Q: The target is a DUF4192 family protein from Micromonospora globbae, possibly a single domain of it: MTHNQPARLPVTSISDLLAAVPYLLGFHPADSLVTIGITGHRITVAARTDLPAPATIPDWAPRAARQHLALLRNVDATTAILIGYGPATTVTPVIDAITPPLHAAGITIVDTLHVTDGRYHSATR

The starting binder is a nanobody: QVQLVESGGGLVQAGGSLRLSCAASGSIAGLDFLGWYRQAPGKQRELVAAIINGELTLYADSVKGRFTLSRDNAKNTVYLQMNSLKPEDTAVYYCNVKGRRDYWGQGTQVTVSS

Folding the sequences together gives this model.
Amino acid sequence: MTHNQPARLPVTSISDLLAAVPYLLGFHPADSLVTIGITGHRITVAARTDLPAPATIPDWAPRAARQHLALLRNVDATTAILIGYGPATTVTPVIDAITPPLHAAGITIVDTLHVTDGRYHSATR
Amino acid sequence: QVQLVESGGGLVQAGGSLRLSCAASGSIAGLDFLGWYRQAPGKQRELVAAIINGELTLYADSVKGRFTLSRDNAKNTVYLQMNSLKPEDTAVYYCNVKGRRDYWGQGTQVTVSS
């Protein structure tokens, strides 16, 4: 399921961003990867997809990257935040797999968030 | 190629202030991301503050209202004003810029004593 509505609410913190996601999607994501597109100062939930089973990640990643890229382009975004909803052990390999094809297509991933049990961790290596 | 040099870290008492500076060897205008991360011992590196697309400023919840991110494009410098410092702010602070490539500073230590 994909949701492309731009955010009009002022966002100044990570919690503001995370609170906006369920509003923009119409539901609270779980076991999901969400891609936030950023165009200037505008924030849009560009894409949401289920986390794949680990064995399927290599086949999933290029398809997911093409889908997320197309949706980012629909909102004219070349910068993005990735948000993984789930345990770090399931989220991290998914984000690691989708990041290179998005980057190769010219998308700057400005931050990656892992959301577990209502808490988030911001991590960049 | 851009090199980043952080300065302004040090030891400060709780409630005190520090201003971190990050001088870039090249233009920071037009970059997709200018910001600061921090890493405390035994913890993952976390975003502290960022200017995205030169237009959107985001803060970690733990620092919002106490820290202010700013920049001076003429000096190719990013600043982090840190007020009302707490022992929990103790960390190595890293300047980071992103565009076509990511660049990181070497880090500057901030230590807040009780």
């Amino acid at each position: 399921m994909t949701h492309n509505q731009p955010a009009r609410l002022p966002v100044t913190s990570i919690s503001d961003l995370l609170a906006a996601v369920p509003y923009l999607l119409g539901f609270h994501p779980a076991d999901s990867l969400v891609t936030i597109g950023i165009t200037g100062h505008r924030i849009t939930v560009a894409a949401r997809t289920d986390l794949p089973a680990p064995a399927t990640i290599p086949d999933w990643a290029p398809r997911a990257a093409r889908q997320h890229l197309a949706l980012l382009r629909n909102v004219d975004a070349t910068t993005a935040i990735l948000i993984g909803y789930g345990p770090a052990t399931t989220v991290t390999p998914v984000i690691d797999a989708i990041t290179p094809p998005l980057h190769a297509a010219g998308i700057t991933i400005v931050d990656t968030l892992h959301v577990t049990d209502g808490r988030y961790h911001s991590a960049t290596r | 190629q851009v090199q980043l040099v952080e300065s302004g870290g040090g030891l400060v008492q709780a409630g005190g202030s520090l201003r971190l500076s990050c001088a870039a060897s090249g233009s920071i205008a037009g970059l997709d991301f200018l910001g600061w991360y921090r890493q405390a011992p035994g913890k993952q590196r976390e975003l502290v503050a960022a200017i995205i697309n030169g237009e959107l400023t985001l803060y970690a919840d733990s620092v919002k209202g106490r820290f202010t991110l700013s920049r001076d494009n003429a000096k190719n410098t990013v600043y982090l004003q840190m007020n009302s410092l707490k022992p929990e702010d103790t960390a190595v602070y890293y300047c980071n810029v992103k565009g076509r490539r990511d660049y990181w500073g070497q880090g500057t230590q901030v230590t807040v004593s009780s």

Where do they meet?

A: All structures and binding outcomes here are model predictions, not assay measurements. Numbering runs sequentially along each chain, not by an antibody scheme. The nanobody's CDR2 lies along the target's Val11 to Ile14 and reaches Ile38, Gly40, His41 and Thr79. CDR1 and CDR3 meet the target's loop from Thr108 to Val110, while the framework touches its Ser15, Asp16, Asp111 and C-terminal end. Each trial mutates the template, meaning the best design so far.

Q: The first trial changes the binder's Asp32 to Leu in CDR1 and Asn53 to Phe in CDR2. What happens?

A: The pair is predicted to impair binding severely. In the template, Asp32 hydrogen-bonds to the target's Thr108, and Asn53 to its Thr79 and the backbone of Ile38 and Gly40. Hydrophobic side chains cannot make those bonds, a plausible cause, but the variant has no reliable placement to inspect.

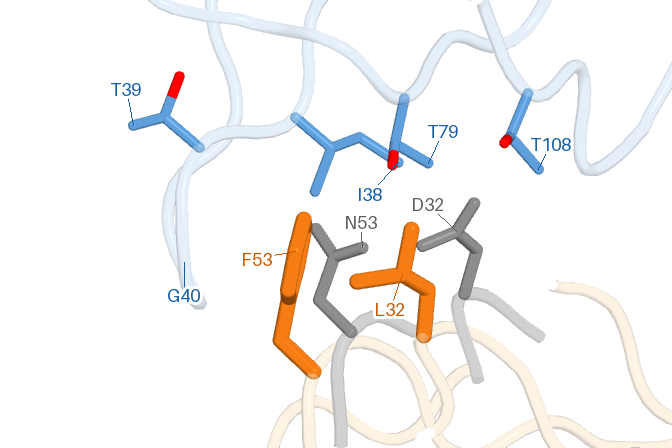
Asn53 to Phe and Asp32 to Leu near the target's Gly40, Thr79 and Thr108, with old side chains gray, new ones orange and target residues blue. In every panel, a dashed line is a polar contact in that particular model; the discussion ignores those that don't recur across predictions.

Q: What about Asp32 to Ser, with Lys98 to Arg in CDR3?

A: Predicted affinity decreases sharply. Ser32 only grazes the target's Thr108. Lys98 lay against the target's Val110 and bonded to its backbone, whereas Arg98 shifts to Thr108 and the Ile109 backbone.

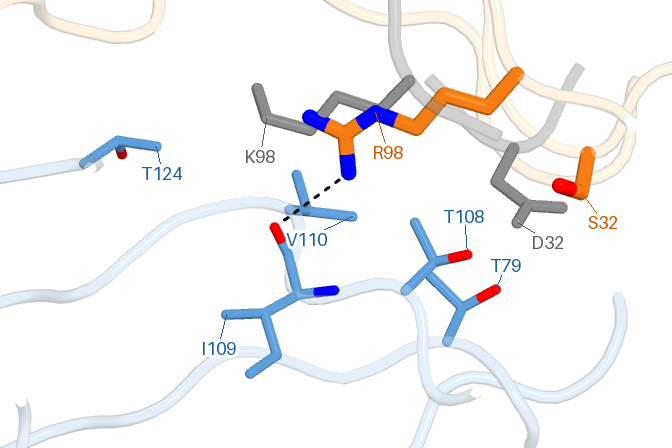
Lys98 to Arg and Asp32 to Ser near the target's Thr79, Thr108 and Val110.

Q: And Lys98 to Arg alone?

A: It underperforms in silico, though less severely. Arginine makes the same shift, and the binder's Tyr37 loses hydrogen bonds to the target's Asp111 and Thr124. Keeping the positive charge is evidently not enough, and the milder loss suggests Ser32 carried its own cost.

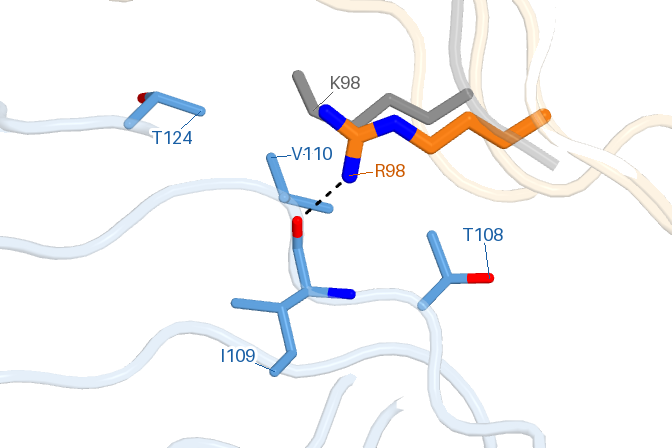
Lys98 to Arg beside the target's Thr108, Ile109 and Val110.

Q: How do Ile52 to Asn and Tyr59 to Thr, both in CDR2, fare?

A: They are predicted to destabilize the complex greatly. Asn52 trades hydrophobic packing on the target's Ile38 and Val110 for a hydrogen bond to its Gly40 backbone. Thr59 keeps the backbone pairing with the target's Ile14 but loses it with Thr12. Either change could be responsible.

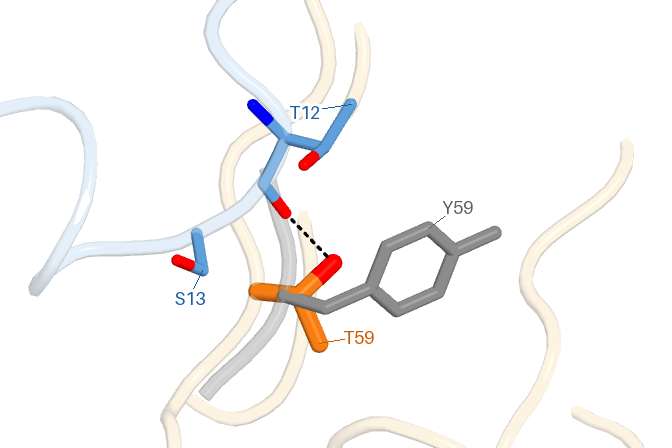
Tyr59 to Thr beside the target's Thr12 and Ser13.

Q: What does Asp102 to Ser in CDR3 do?

A: Predicted affinity increases, and Ser102 enters the template. Neither side chain touches the target consistently. The binder's Gln44 gains a hydrogen bond to the target's His121, but the contacts do not explain how this mutation helps.

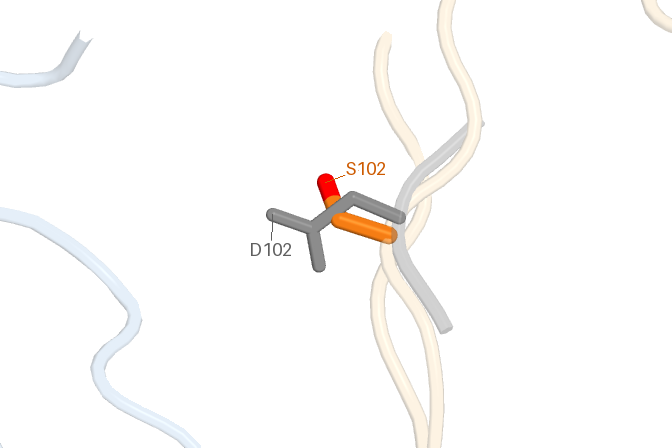
Asp102 to Ser, with no target residue close enough to draw.

Q: Next, Glu55 to Arg in CDR2 and Gly99 to Glu in CDR3?

A: This combination is predicted to impair binding. Arg55 still rests on the target's Gly40 and His41 but lacks glutamate's hydrogen bond to His41. Glu99 loses the backbone bond Gly99 made to the target's Thr108, perhaps because the loop relies on glycine's flexibility. The effects cannot be separated.

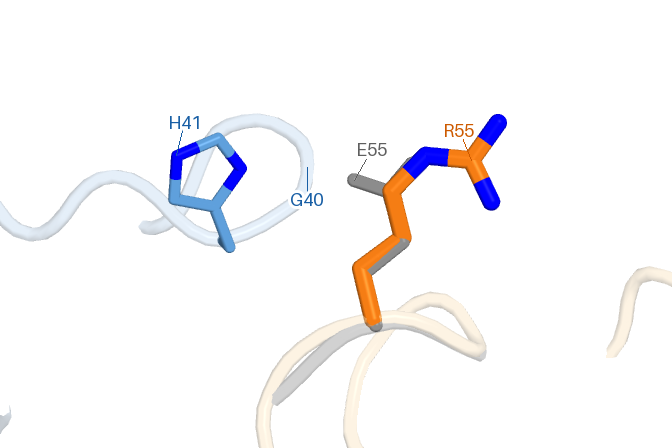
Glu55 to Arg beside the target's Gly40 and His41.

Q: What comes of Leu58 to Phe in CDR2?

A: The variant underperforms badly in silico. Leucine touches the target's Val11 and Thr12, and phenylalanine adds Ser13, Leu17 and Ile81, while the binder's Tyr37 loses its bond to the target's Thr124. Wider contact need not mean better fit: the rigid ring may be too bulky here.

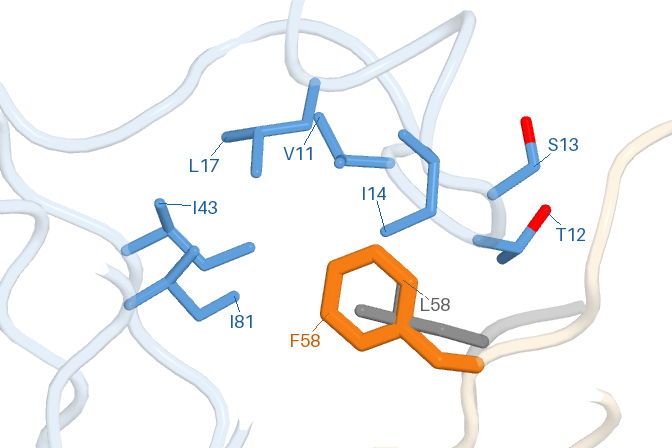
Leu58 to Phe among the target's Val11, Thr12, Ser13, Leu17 and Ile81.

Q: And Asp32 to Asn?

A: It is predicted to stabilize the complex and joins Ser102 in the template. Asn32 still lies against the target's Thr108, but its hydrogen bond moves to Thr79. A neutral amide of nearly the same shape can donate as well as accept hydrogen bonds, which may suit these threonines better than a charge does.

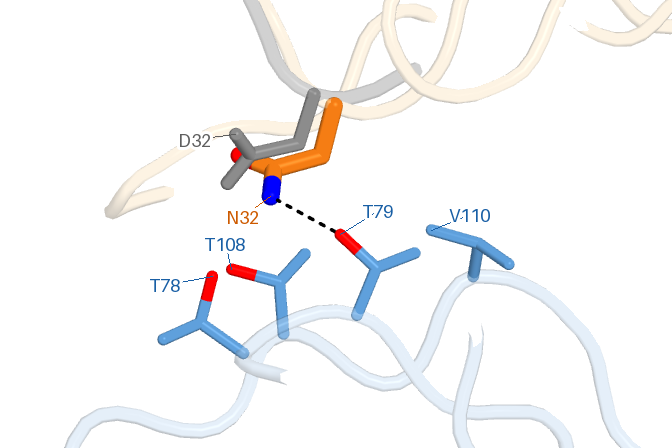
Asp32 to Asn near the target's Thr78, Thr79 and Thr108.

Q: What follows from Lys98 to Ile with Gly99 to Tyr?

A: Predicted affinity decreases steeply. Ile98 keeps the packing on the target's Val110 but cannot bond to its backbone, and Tyr99 has no lasting target contact. The binder's Asn32 also lets go of the target's Thr79, so the disturbance seems to reach CDR1.

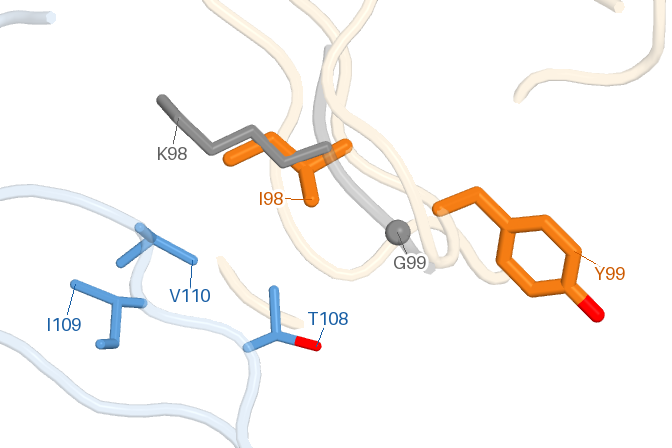
Lys98 to Ile and Gly99 to Tyr near the target's Thr108, Ile109 and Val110.

Q: How about Asn53 to Ser and Leu58 to Arg?

A: Together they are predicted to impair binding heavily. The model cannot place this variant with confidence, so its contacts are unknown. Arginine would bring bulk and charge to a largely hydrophobic patch, but the blame cannot be assigned.

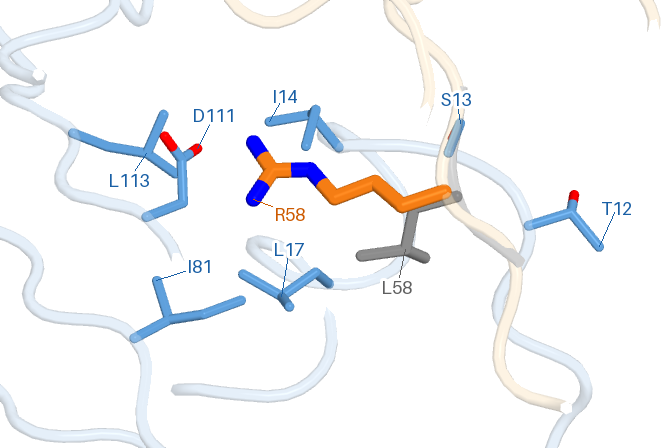
Leu58 to Arg, laid onto the template's pose, near the target's Ile14, Leu17 and Ile81.

Q: What does Lys98 to Tyr give?

A: A large decrease in predicted affinity. Tyr98 leaves the target's Val110 to rest on Thr108 and bond to His103, and the binder's Gly99 and Arg100 lose backbone bonds to the target. As with arginine, a broader side chain seems unable to sit where the slender lysine does.

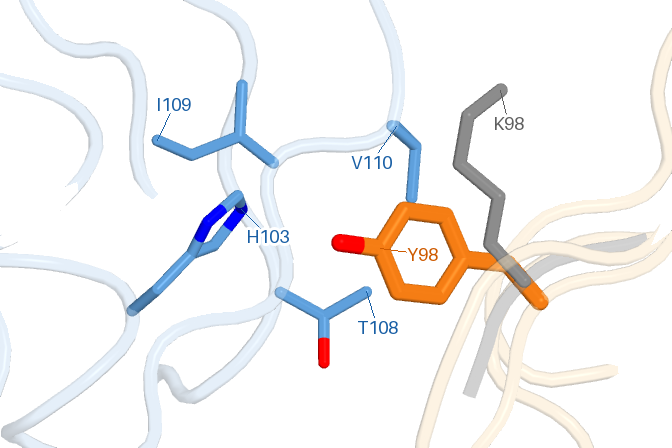
Lys98 to Tyr near the target's His103, Thr108 and Val110.

Q: And Asn32 to His with Glu55 to Phe?

A: The pair is predicted to destabilize the complex markedly. His32 loses the bond to the target's Thr79. Phe55 gives up the bond to the target's His41 and spreads onto Ile38, while the binder's Asn53 loses Gly40 and its Leu56 loses Ile38. The phenyl ring may crowd its neighbours, though either mutation could do the harm.

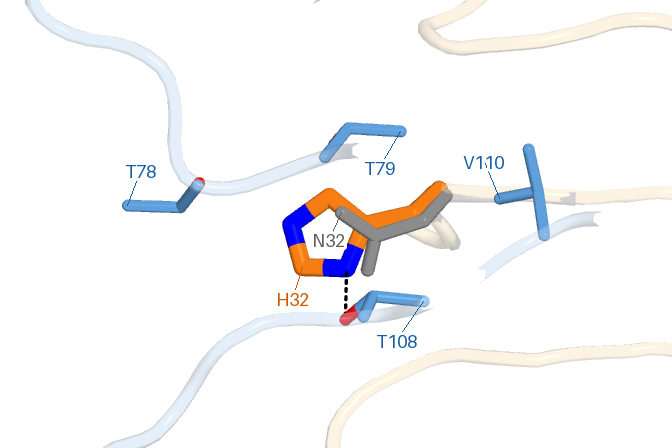
Asn32 to His near the target's Thr78, Thr79 and Thr108.

Q: What if Asn53 and Leu58 both go to Ser?

A: That design falls far below the template in silico. No dependable binding arrangement emerges. Serine offers less reach than asparagine and little of leucine's hydrophobic surface, so two footholds may weaken at once.

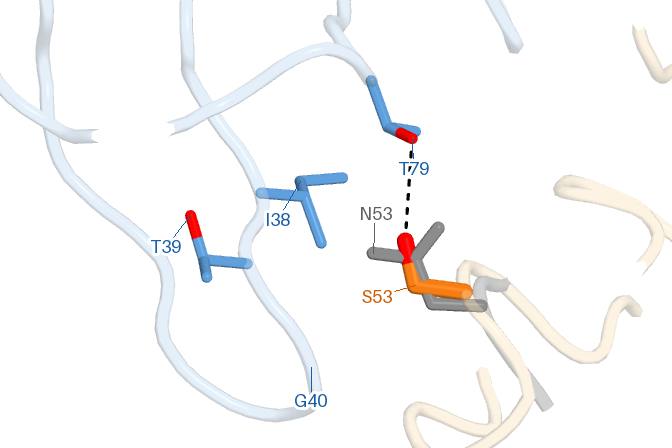
Asn53 to Ser near the target's Ile38, Gly40 and Thr79.

Q: What about Asn32 to Asp, with Phe33 to Ala in CDR1?

A: Predicted affinity is essentially unchanged, so the template stays. Asp32 bonds to the target's Thr108 again, and Ala33 only brushes Val110, where the ring had packed. Since Asn32 outperformed Asp32 earlier, alanine may offset a loss; at least the ring looks dispensable.

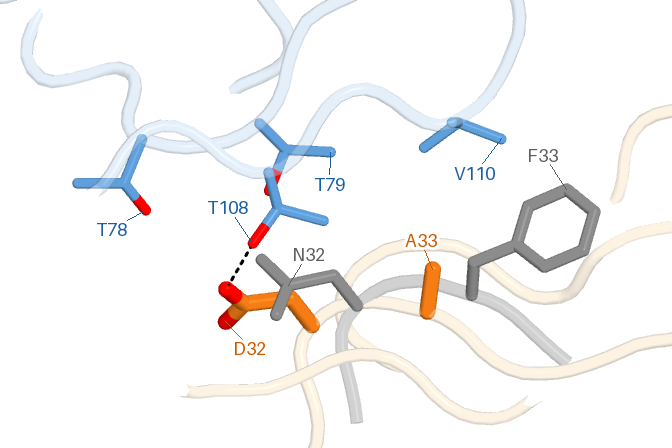
Asn32 to Asp and Phe33 to Ala near the target's Thr79, Thr108 and Val110.

Q: How do Asn53 to Ser and Glu55 to Asp do?

A: They underperform in silico. Ser53 keeps the bond to the target's Thr79 but not to the Gly40 backbone. Asp55 holds the target's His41 but no longer rests on Gly40. Both shorter side chains seem to loosen the hold on this loop.

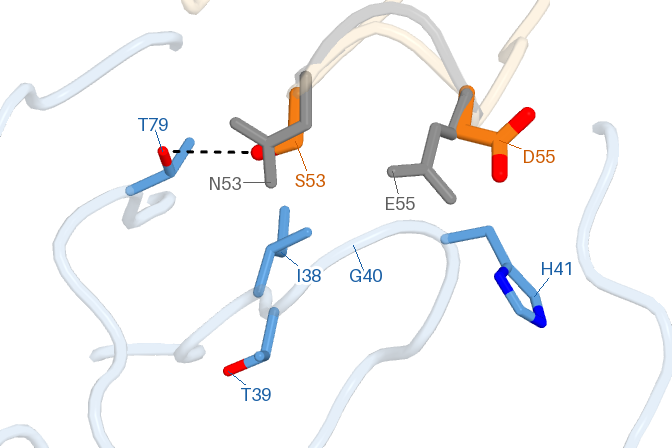
Asn53 to Ser and Glu55 to Asp near the target's Gly40, His41 and Thr79.

Q: And Glu55 to Ser by itself?

A: Predicted binding stays about level, and the template keeps Glu55. Serine hardly reaches the target's Gly40 and His41, so glutamate's contacts apparently add little. That hints that Ser53 was the costlier change in the previous trial.

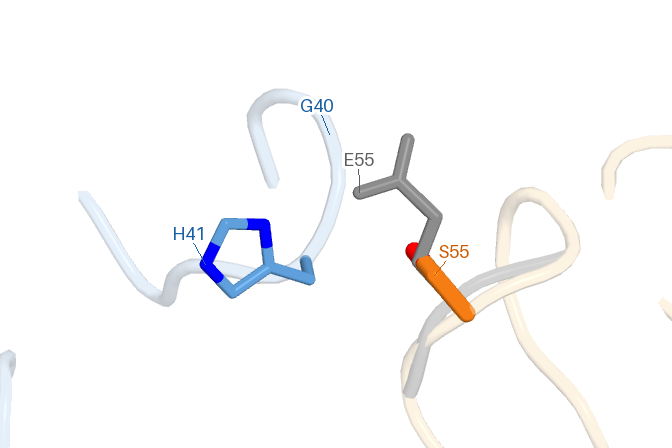
Glu55 to Ser beside the target's Gly40 and His41.

Q: What is the effect of Phe33 to Ile?

A: It matches the template in silico and is not adopted. Ile33 touches the target's Thr79 and Thr108 as well as Val110. The binder's Arg45 gains backbone bonds to the target's Thr124, while its Tyr37 loses Asp111 and its Leu56 loses Ile38. These shifts may cancel.

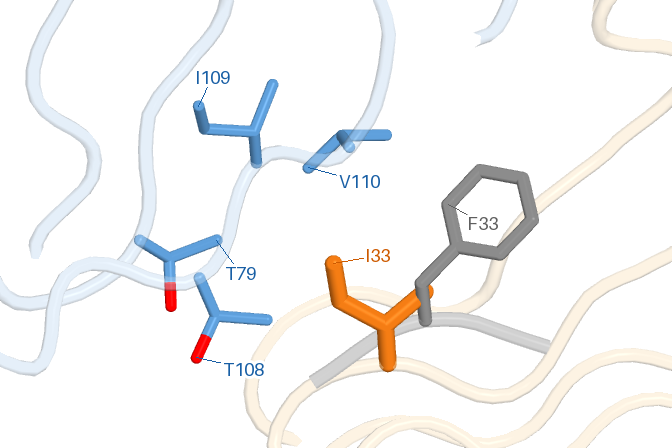
Phe33 to Ile near the target's Thr79, Thr108 and Val110.

Q: And Leu56 to Val in CDR2?

A: This mutation is predicted to impair binding substantially. Valine keeps the target's His41 but misses Ile38, and the binder's Asn53 loses its bond to the target's Gly40 backbone. The previous trial lost the Ile38 contact harmlessly, so the shorter, branched side chain may instead hurt by unsettling CDR2.

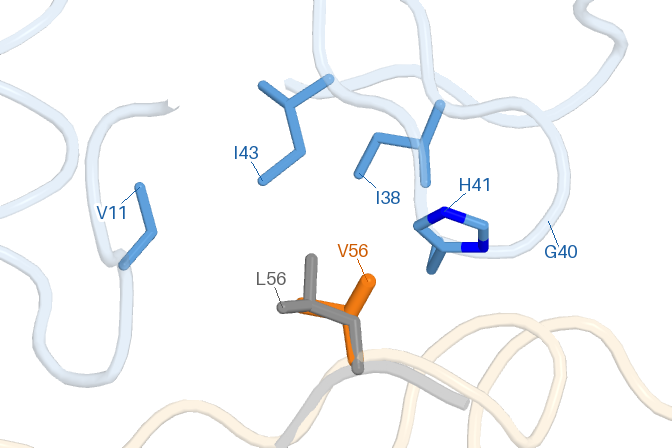
Leu56 to Val near the target's Ile38, Gly40 and His41.

Q: What happens with Phe33 to Val and, in CDR2, Thr57 to Ala?

A: The pair is predicted to improve binding, and both enter the template. Val33 still packs against the target's Val110. Thr57 only skimmed the target's Val11 and Thr12, whereas Ala57 rests on Val11 and pairs its backbone with Pro10 and Thr12. The binder's Asn32 also gains a bond to the target's Thr78. Alanine may let the backbones approach more closely, but neither mutation is tested alone.

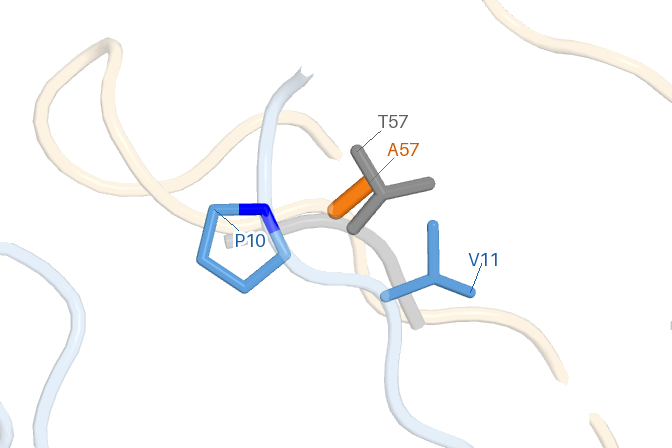
Thr57 to Ala beside the target's Pro10 and Val11.

Q: Which design is best overall?

A: That last one, carrying Asp32 to Asn, Phe33 to Val, Thr57 to Ala and Asp102 to Ser. It far outperforms the start in silico, with a confidently predicted interface. Its sequence is: QVQLVESGGGLVQAGGSLRLSCAASGSIAGLNVLGWYRQAPGKQRELVAAIINGELALYADSVKGRFTLSRDNAKNTVYLQMNSLKPEDTAVYYCNVKGRRSYWGQGTQVTVSS

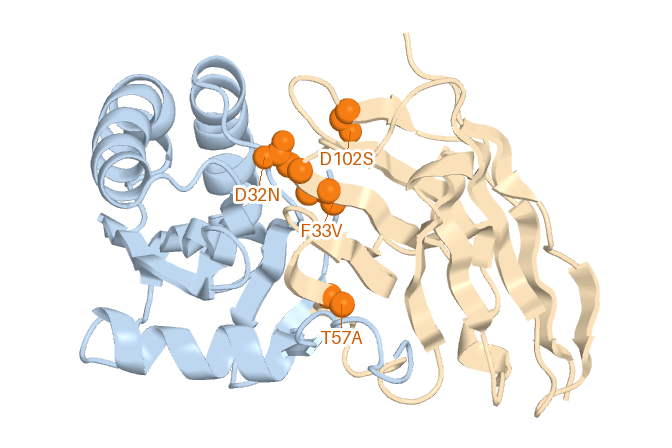
The whole final complex, target pale blue and binder pale orange, with side chains that differ from the start as orange spheres.

Q: So what does this target want from a binder?

A: The predictions favor a CDR2 whose backbone, at Ala57 and Tyr59, pairs with the target's Pro10, Thr12 and Ile14, flanked by leucines at binder positions 56 and 58. They favor neutral amides at binder positions 32 and 53, bonding to the target's threonines and Gly40 backbone, and a slender Lys98 against its Thr108 loop. The binder's Ile52 and Gly99 look worth keeping, though each changes only in a pair. In the framework, Asp61 bonds to the target's Ser13, Ser15 and Tyr120, and Lys64 forms a salt bridge with its Asp16, both untested by mutation.

Binder position 33 accepts smaller hydrophobic side chains, 55 tolerates serine, and 102 does better with serine than aspartate. The predictions argue against aromatic rings at 58 or 98, arginine at 98, valine at 56, and choosing a side chain simply because it touches more of the target.